# Nanobody substitutions against a putative restriction endonuclease

The target is a bacterial putative restriction endonuclease domain-containing protein.

Target sequence: MRPDWVCEVLSPSTARNHRVKKMRVYQRCGVPHYWIVDPEDQTLTVHRWTSEGYLLVLAAERGERVRAEPFGEVELEMDALFGDEAT

Starting nanobody (both chains numbered sequentially): EVQLVESGGGLVQAGGFLRLSCELRGSRLPYAIMAWFRQAPGKEREFVAGMADETRYAEFVKGRFTISRDNAKSTVYLQMSSLKPEDTAIYFCARATNYEYITDVSAMAYWGRGTQVTVSS

All structures and binding effects described here are computed rather than measured.

## CDR3 and the target strand

The first candidate, Y99R+Y110F, is predicted to diminish binding. In the nanobody's CDR3, R99 keeps the tyrosine's backbone hydrogen bond with target V57 but brings a positive charge near target R48, which may be unfavorable. Position 110 stays peripheral, while binder R95 loses its hydrogen bond to target A59.

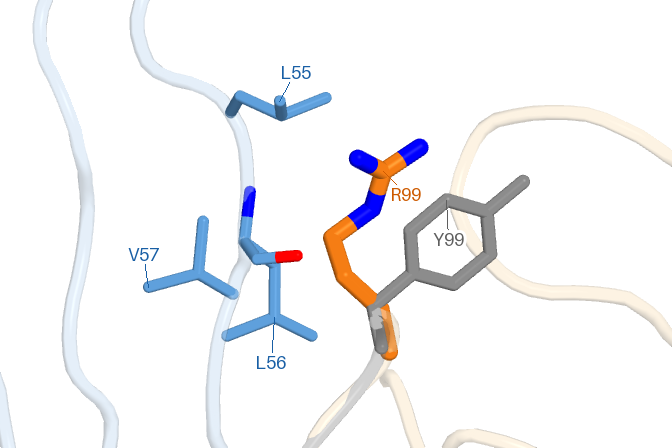
Y99R beside target L55, L56 and V57, with the old side chain gray, the new one orange and target residues blue. Only one of the repeated predictions is pictured each time, with dashes for its possible hydrogen bonds; the text goes by what most predictions agree on, which may be fewer bonds.

## CDR1 and its neighboring loops

S27K+L29E ranks far worse than the starting design, and no reliable binding arrangement emerges. Originally, CDR1's S27 hydrogen-bonds to target E61, while L29 nestles against target T43, A59, A60 and E61. A carboxylate probably suits that partly nonpolar site poorly.

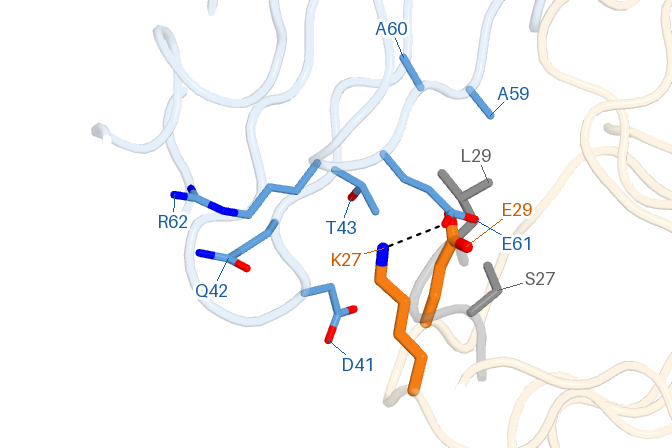
S27K and L29E near target D41, T43, A59 and E61.

The calculation strongly disfavors G26Q+R28Y, leaving the nanobody's placement uncertain. Tyrosine cannot reproduce R28's salt bridge with target D41. Binder G26 only grazes the target, but replacing it could restrict the loop's flexibility.

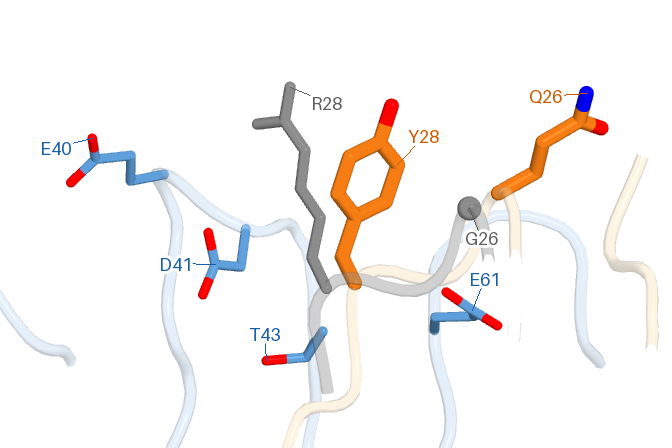
G26Q and R28Y near target E40, D41, T43 and E61.

With G26K+E54M, predicted binding is reduced. Position 26 remains marginal, and in CDR2, methionine loses most of E54's contact with target L55. Binder R28's salt bridge and R95's hydrogen bond to target A59 also disappear, suggesting effects beyond the substituted sites.

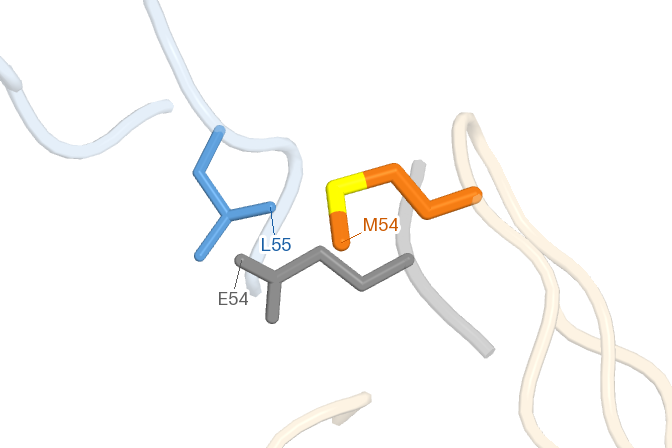
E54M beside target L55.

L29S+E100Y is predicted to diminish binding sharply and yields no dependable model of the complex. Binder E100 only skims target R48, so the likelier cause is shrinking the well-packed L29 to a small polar residue.

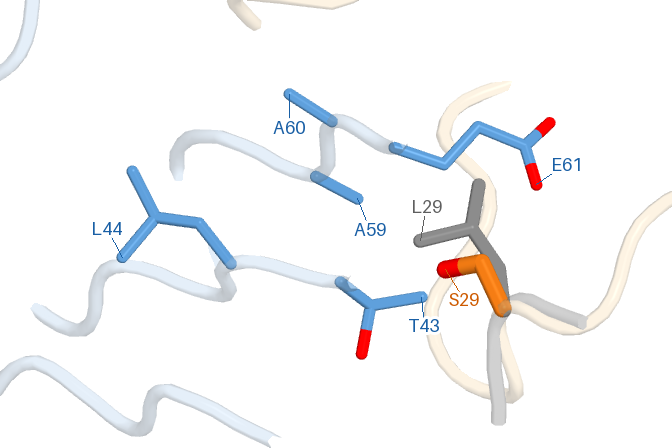
L29S beside target T43, A59, A60 and E61.

D53E+Y99H also ranks far worse, with no clear docking position. Both original residues engage the same target strand: D53 hydrogen-bonds to the backbone of L56, and Y99 lies against V57. Lengthening the acid or shrinking the ring could disturb that fit.

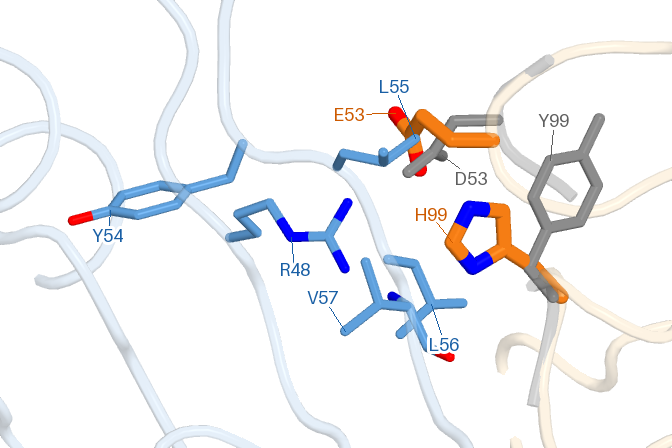
D53E and Y99H along target L55, L56 and V57.

R28K+T103R is disfavored by the calculation. Lysine still touches target D41 but loses the salt bridge, and neither residue at binder position 103 makes a lasting contact. This suggests that arginine's reach and broad guanidinium group matter beyond its charge. The starting design remains the best so far.

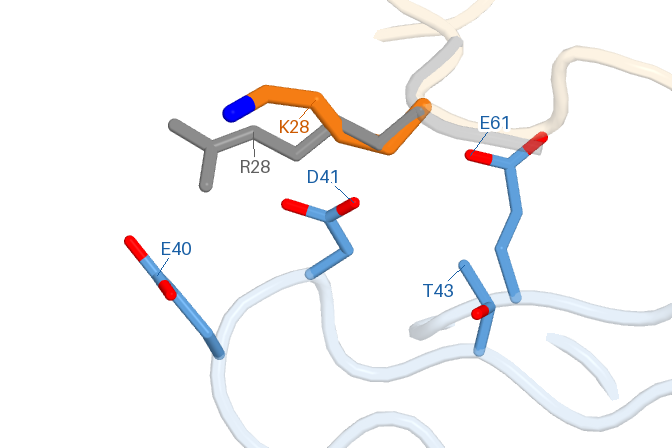
R28K near target E40, D41, T43 and E61.

## The face around target L56 and A59

Y31N+D53Y is predicted to boost binding and becomes the best design so far. Y53 gives up the aspartate's backbone hydrogen bond, but hydrogen-bonds to target H47 and rests against H47, L55 and L56. Binder A52 now meets target L56 too. Position 31 remains marginal, so the aromatic ring covering exposed leucines is the more plausible contributor, though neither substitution is tested alone.

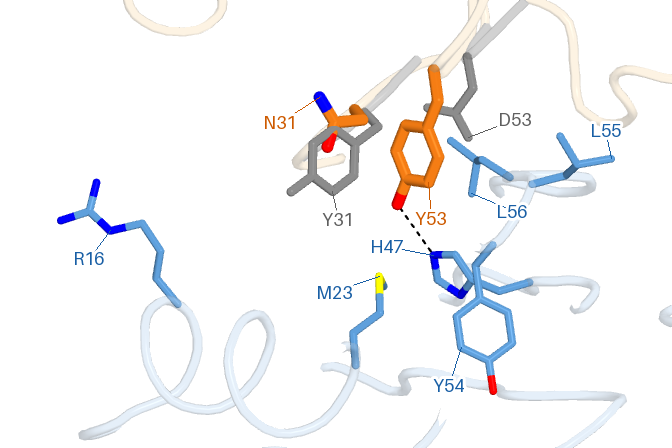
Y31N and D53Y with target R16, M23, H47, L55 and L56.

On this new background, L29I+E100Y ranks worse. Isoleucine touches the same target residues as leucine. Binder E100, which now forms a salt bridge with target R48, gives way to a tyrosine that hydrogen-bonds to R48 and touches V57. The lost charge pair or isoleucine's branching may be responsible.

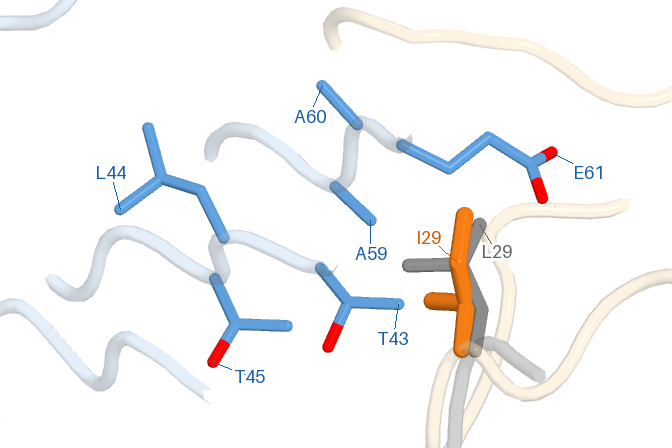
L29I beside target T43, A59, A60 and E61.

Predicted binding is greatly reduced by L29M+Y53S. Methionine preserves the contacts at position 29, but serine scarcely reaches target L56 and loses H47 and L55. Binder A52 also parts from L56. The missing ring is the most visible explanation.

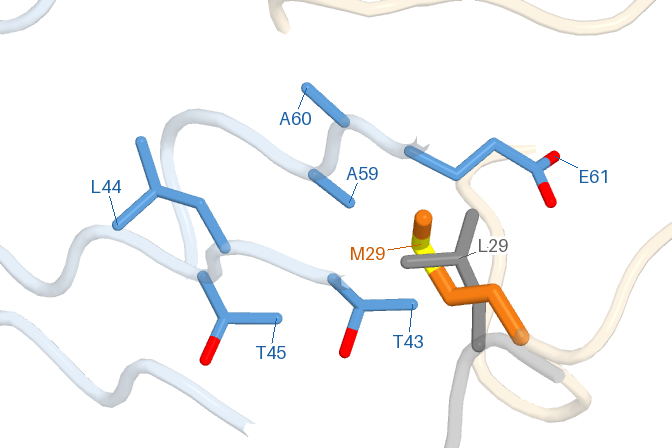
L29M beside target T43, A59, A60 and E61.

N31W+R95Q is strongly disfavored, and the complex cannot be modelled with confidence. In the starting design, CDR3's R95 forms salt bridges with target E61 and E64, which neutral glutamine cannot do. Tryptophan's bulk at position 31 may add to the problem.

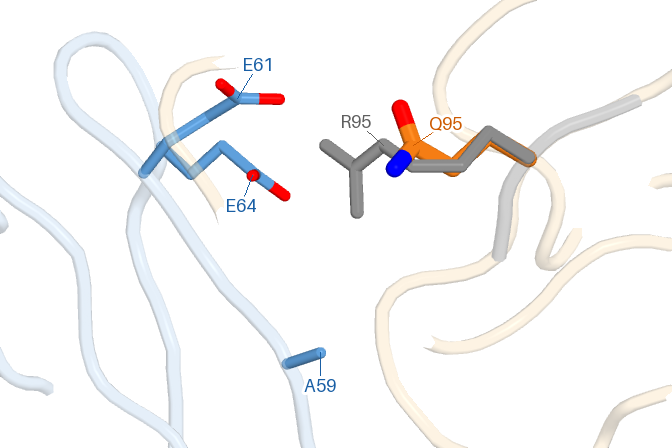
R95Q near target A59, E61 and E64, with the variant laid onto the earlier design's pose.

R28K+L29S ranks far worse than the best design so far. Lysine again loses the salt bridge to target D41, while serine retains only a faint touch on target T43. Both substitutions thus appear to loosen CDR1's hold.

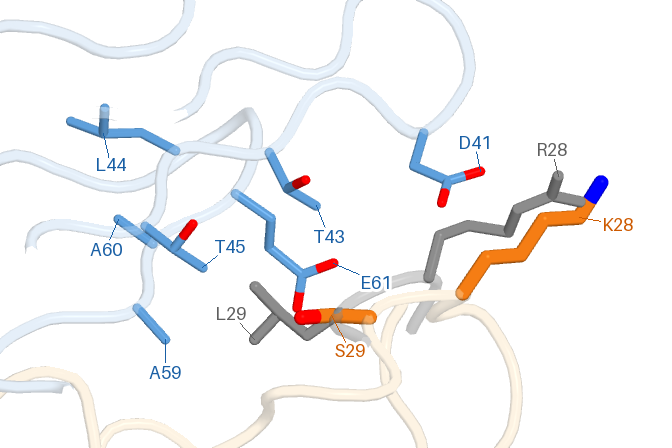
R28K and L29S near target D41, T43, A59 and E61.

## The charged rim and the strand edge

With P30E+A109K, predicted binding is improved, and both substitutions are carried forward. In CDR1, E30 trades proline's contact with target R19 for a salt bridge with R16 in the target's helix. In CDR3, K109 reaches target E61 and E64 with salt bridges, where alanine hardly made contact. Each new charge meets its opposite, which plausibly explains the gain.

The nanobody also shifts. Its S27 switches from target E61 to D41, its R28 moves the salt bridge from target D41 to D38, and its L29 leaves target T43.

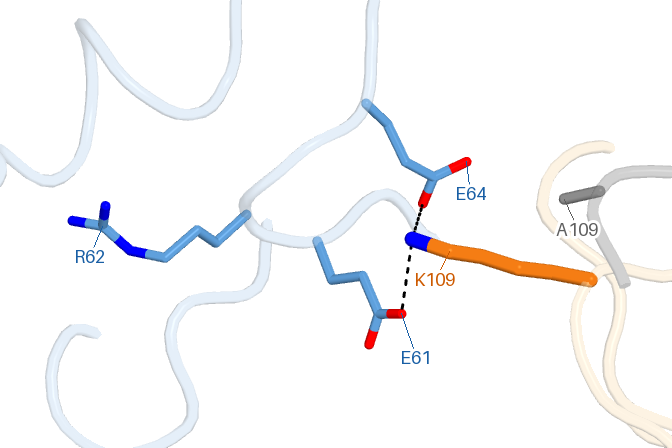
A109K beside target E61, R62 and E64.

The calculation favors E54Q, which joins the best design so far. Glutamine keeps the contact with target L55 and adds a hydrogen bond to the backbone of target L56. Unlike a carboxylate, its amide can donate a hydrogen bond, a likely reason for this single substitution's benefit.

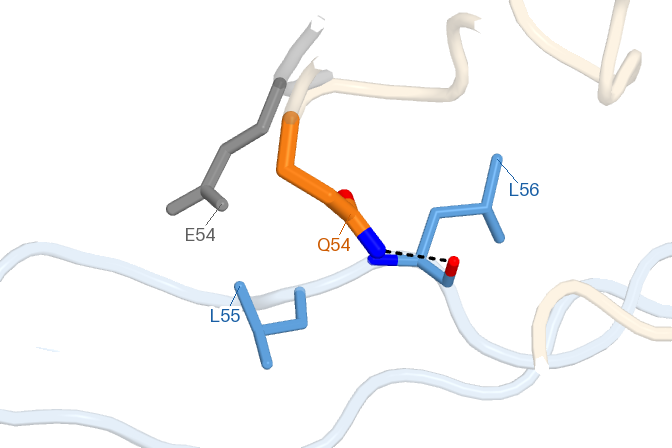
E54Q beside target L55 and L56.

## The polar patch and adjacent leucines

N31L+K109R ranks worse. In the shifted arrangement, binder N31 hydrogen-bonds to target R19, D38, D41 and T43, a network that leucine's nonpolar side chain cannot sustain. R109 keeps the salt bridge with target E61 and gains a hydrogen bond to the backbone of target R62, but loses the bridge with E64. Either loss could contribute.

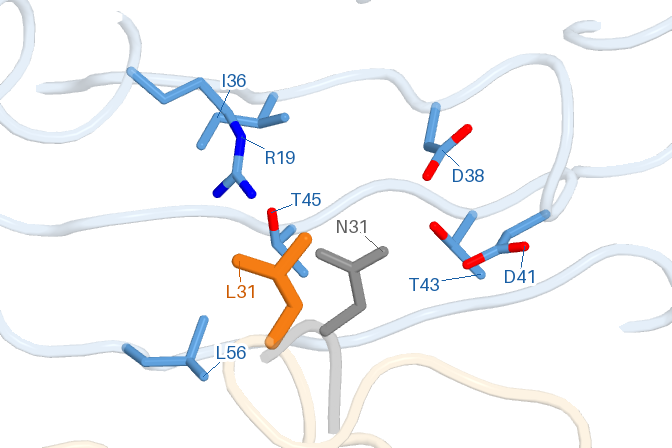
N31L among target R19, D38, D41 and T43.

I33A+Y53H is predicted to diminish binding greatly. Alanine is too short to maintain I33's packing against target L56, L58 and A59. Histidine keeps the hydrogen bond to target H47 but loses tyrosine's reach to R19 and M23 in the target's helix. A salt bridge between binder E100 and target R48 appears, evidently without compensating.

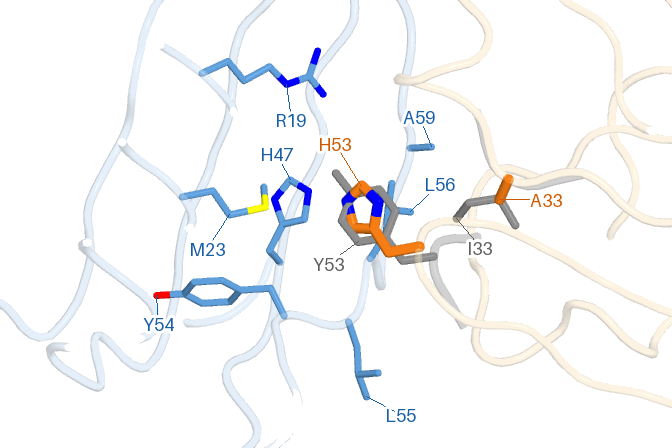
I33A and Y53H near target R19, M23, H47, L56 and A59.

Predicted binding is reduced with E30K+N31I. Lysine pairs with target D41 in place of glutamate's bridge to R16, while isoleucine makes no stable contact. Binder S27 and R28 lose their hydrogen bonds to target D41, and R28 its bridge to D38. One new charge pair seems a poor exchange for that network.

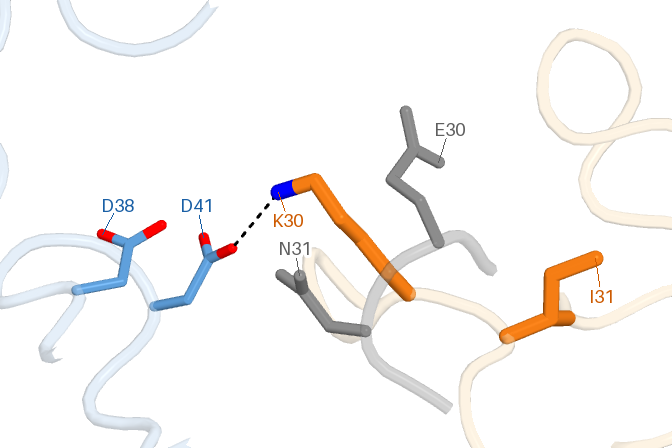
E30K and N31I near target D38 and D41, with the old binder laid onto the new pose.

E30M+I33V is strongly disfavored. Methionine cannot form the salt bridge to target R16, and valine keeps target L56 but loses L58 and A59. As with alanine, a smaller residue at position 33 appears to leave this surface underfilled, although neither is tested alone.

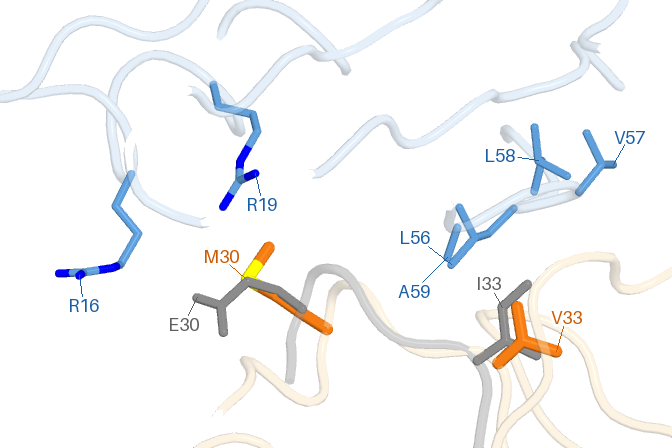
E30M and I33V near target R16, R19, L56, L58 and A59.

## The whole interface

The best design overall carries P30E+Y31N+D53Y+E54Q+A109K. It ranks far better than the start, and its interface is predicted with confidence.

Final nanobody: EVQLVESGGGLVQAGGFLRLSCELRGSRLENAIMAWFRQAPGKEREFVAGMAYQTRYAEFVKGRFTISRDNAKSTVYLQMSSLKPEDTAIYFCARATNYEYITDVSAMKYWGRGTQVTVSS

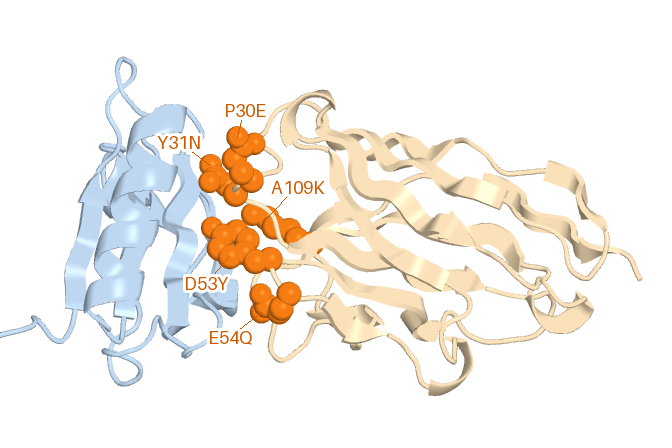
The final complex, with the target pale blue, the binder pale orange and side chains that differ from the start as orange spheres.

The predictions favor a binder that follows the target strand from L55 to A59. Binder T97 and Y99 pair with its backbone, I33 supplies hydrophobic bulk over its leucines, and Q54 offers an amide to its edge. Position 53 suits a large ring with a polar tip, as tyrosine reaches from the strand to target H47, R19 and M23.

Around this core, the calculation favors matched charges: arginine at binder 28 for target D38, glutamate at 30 for target R16, and R95 and K109 for the acidic patch at target E61 and E64. Position 31 suits a small polar side chain such as asparagine, which ties into target R19, D38, D41 and T43.

The predictions argue against shrinking positions 33 or 53, making 31 hydrophobic, removing the matched charges, or placing a positive charge near target R48. Leucine is the safer choice at 29, though it is only varied before the nanobody shifts. Since most substitutions come in pairs, these preferences are inferences, with glutamine over glutamate at 54 the only one tested in isolation.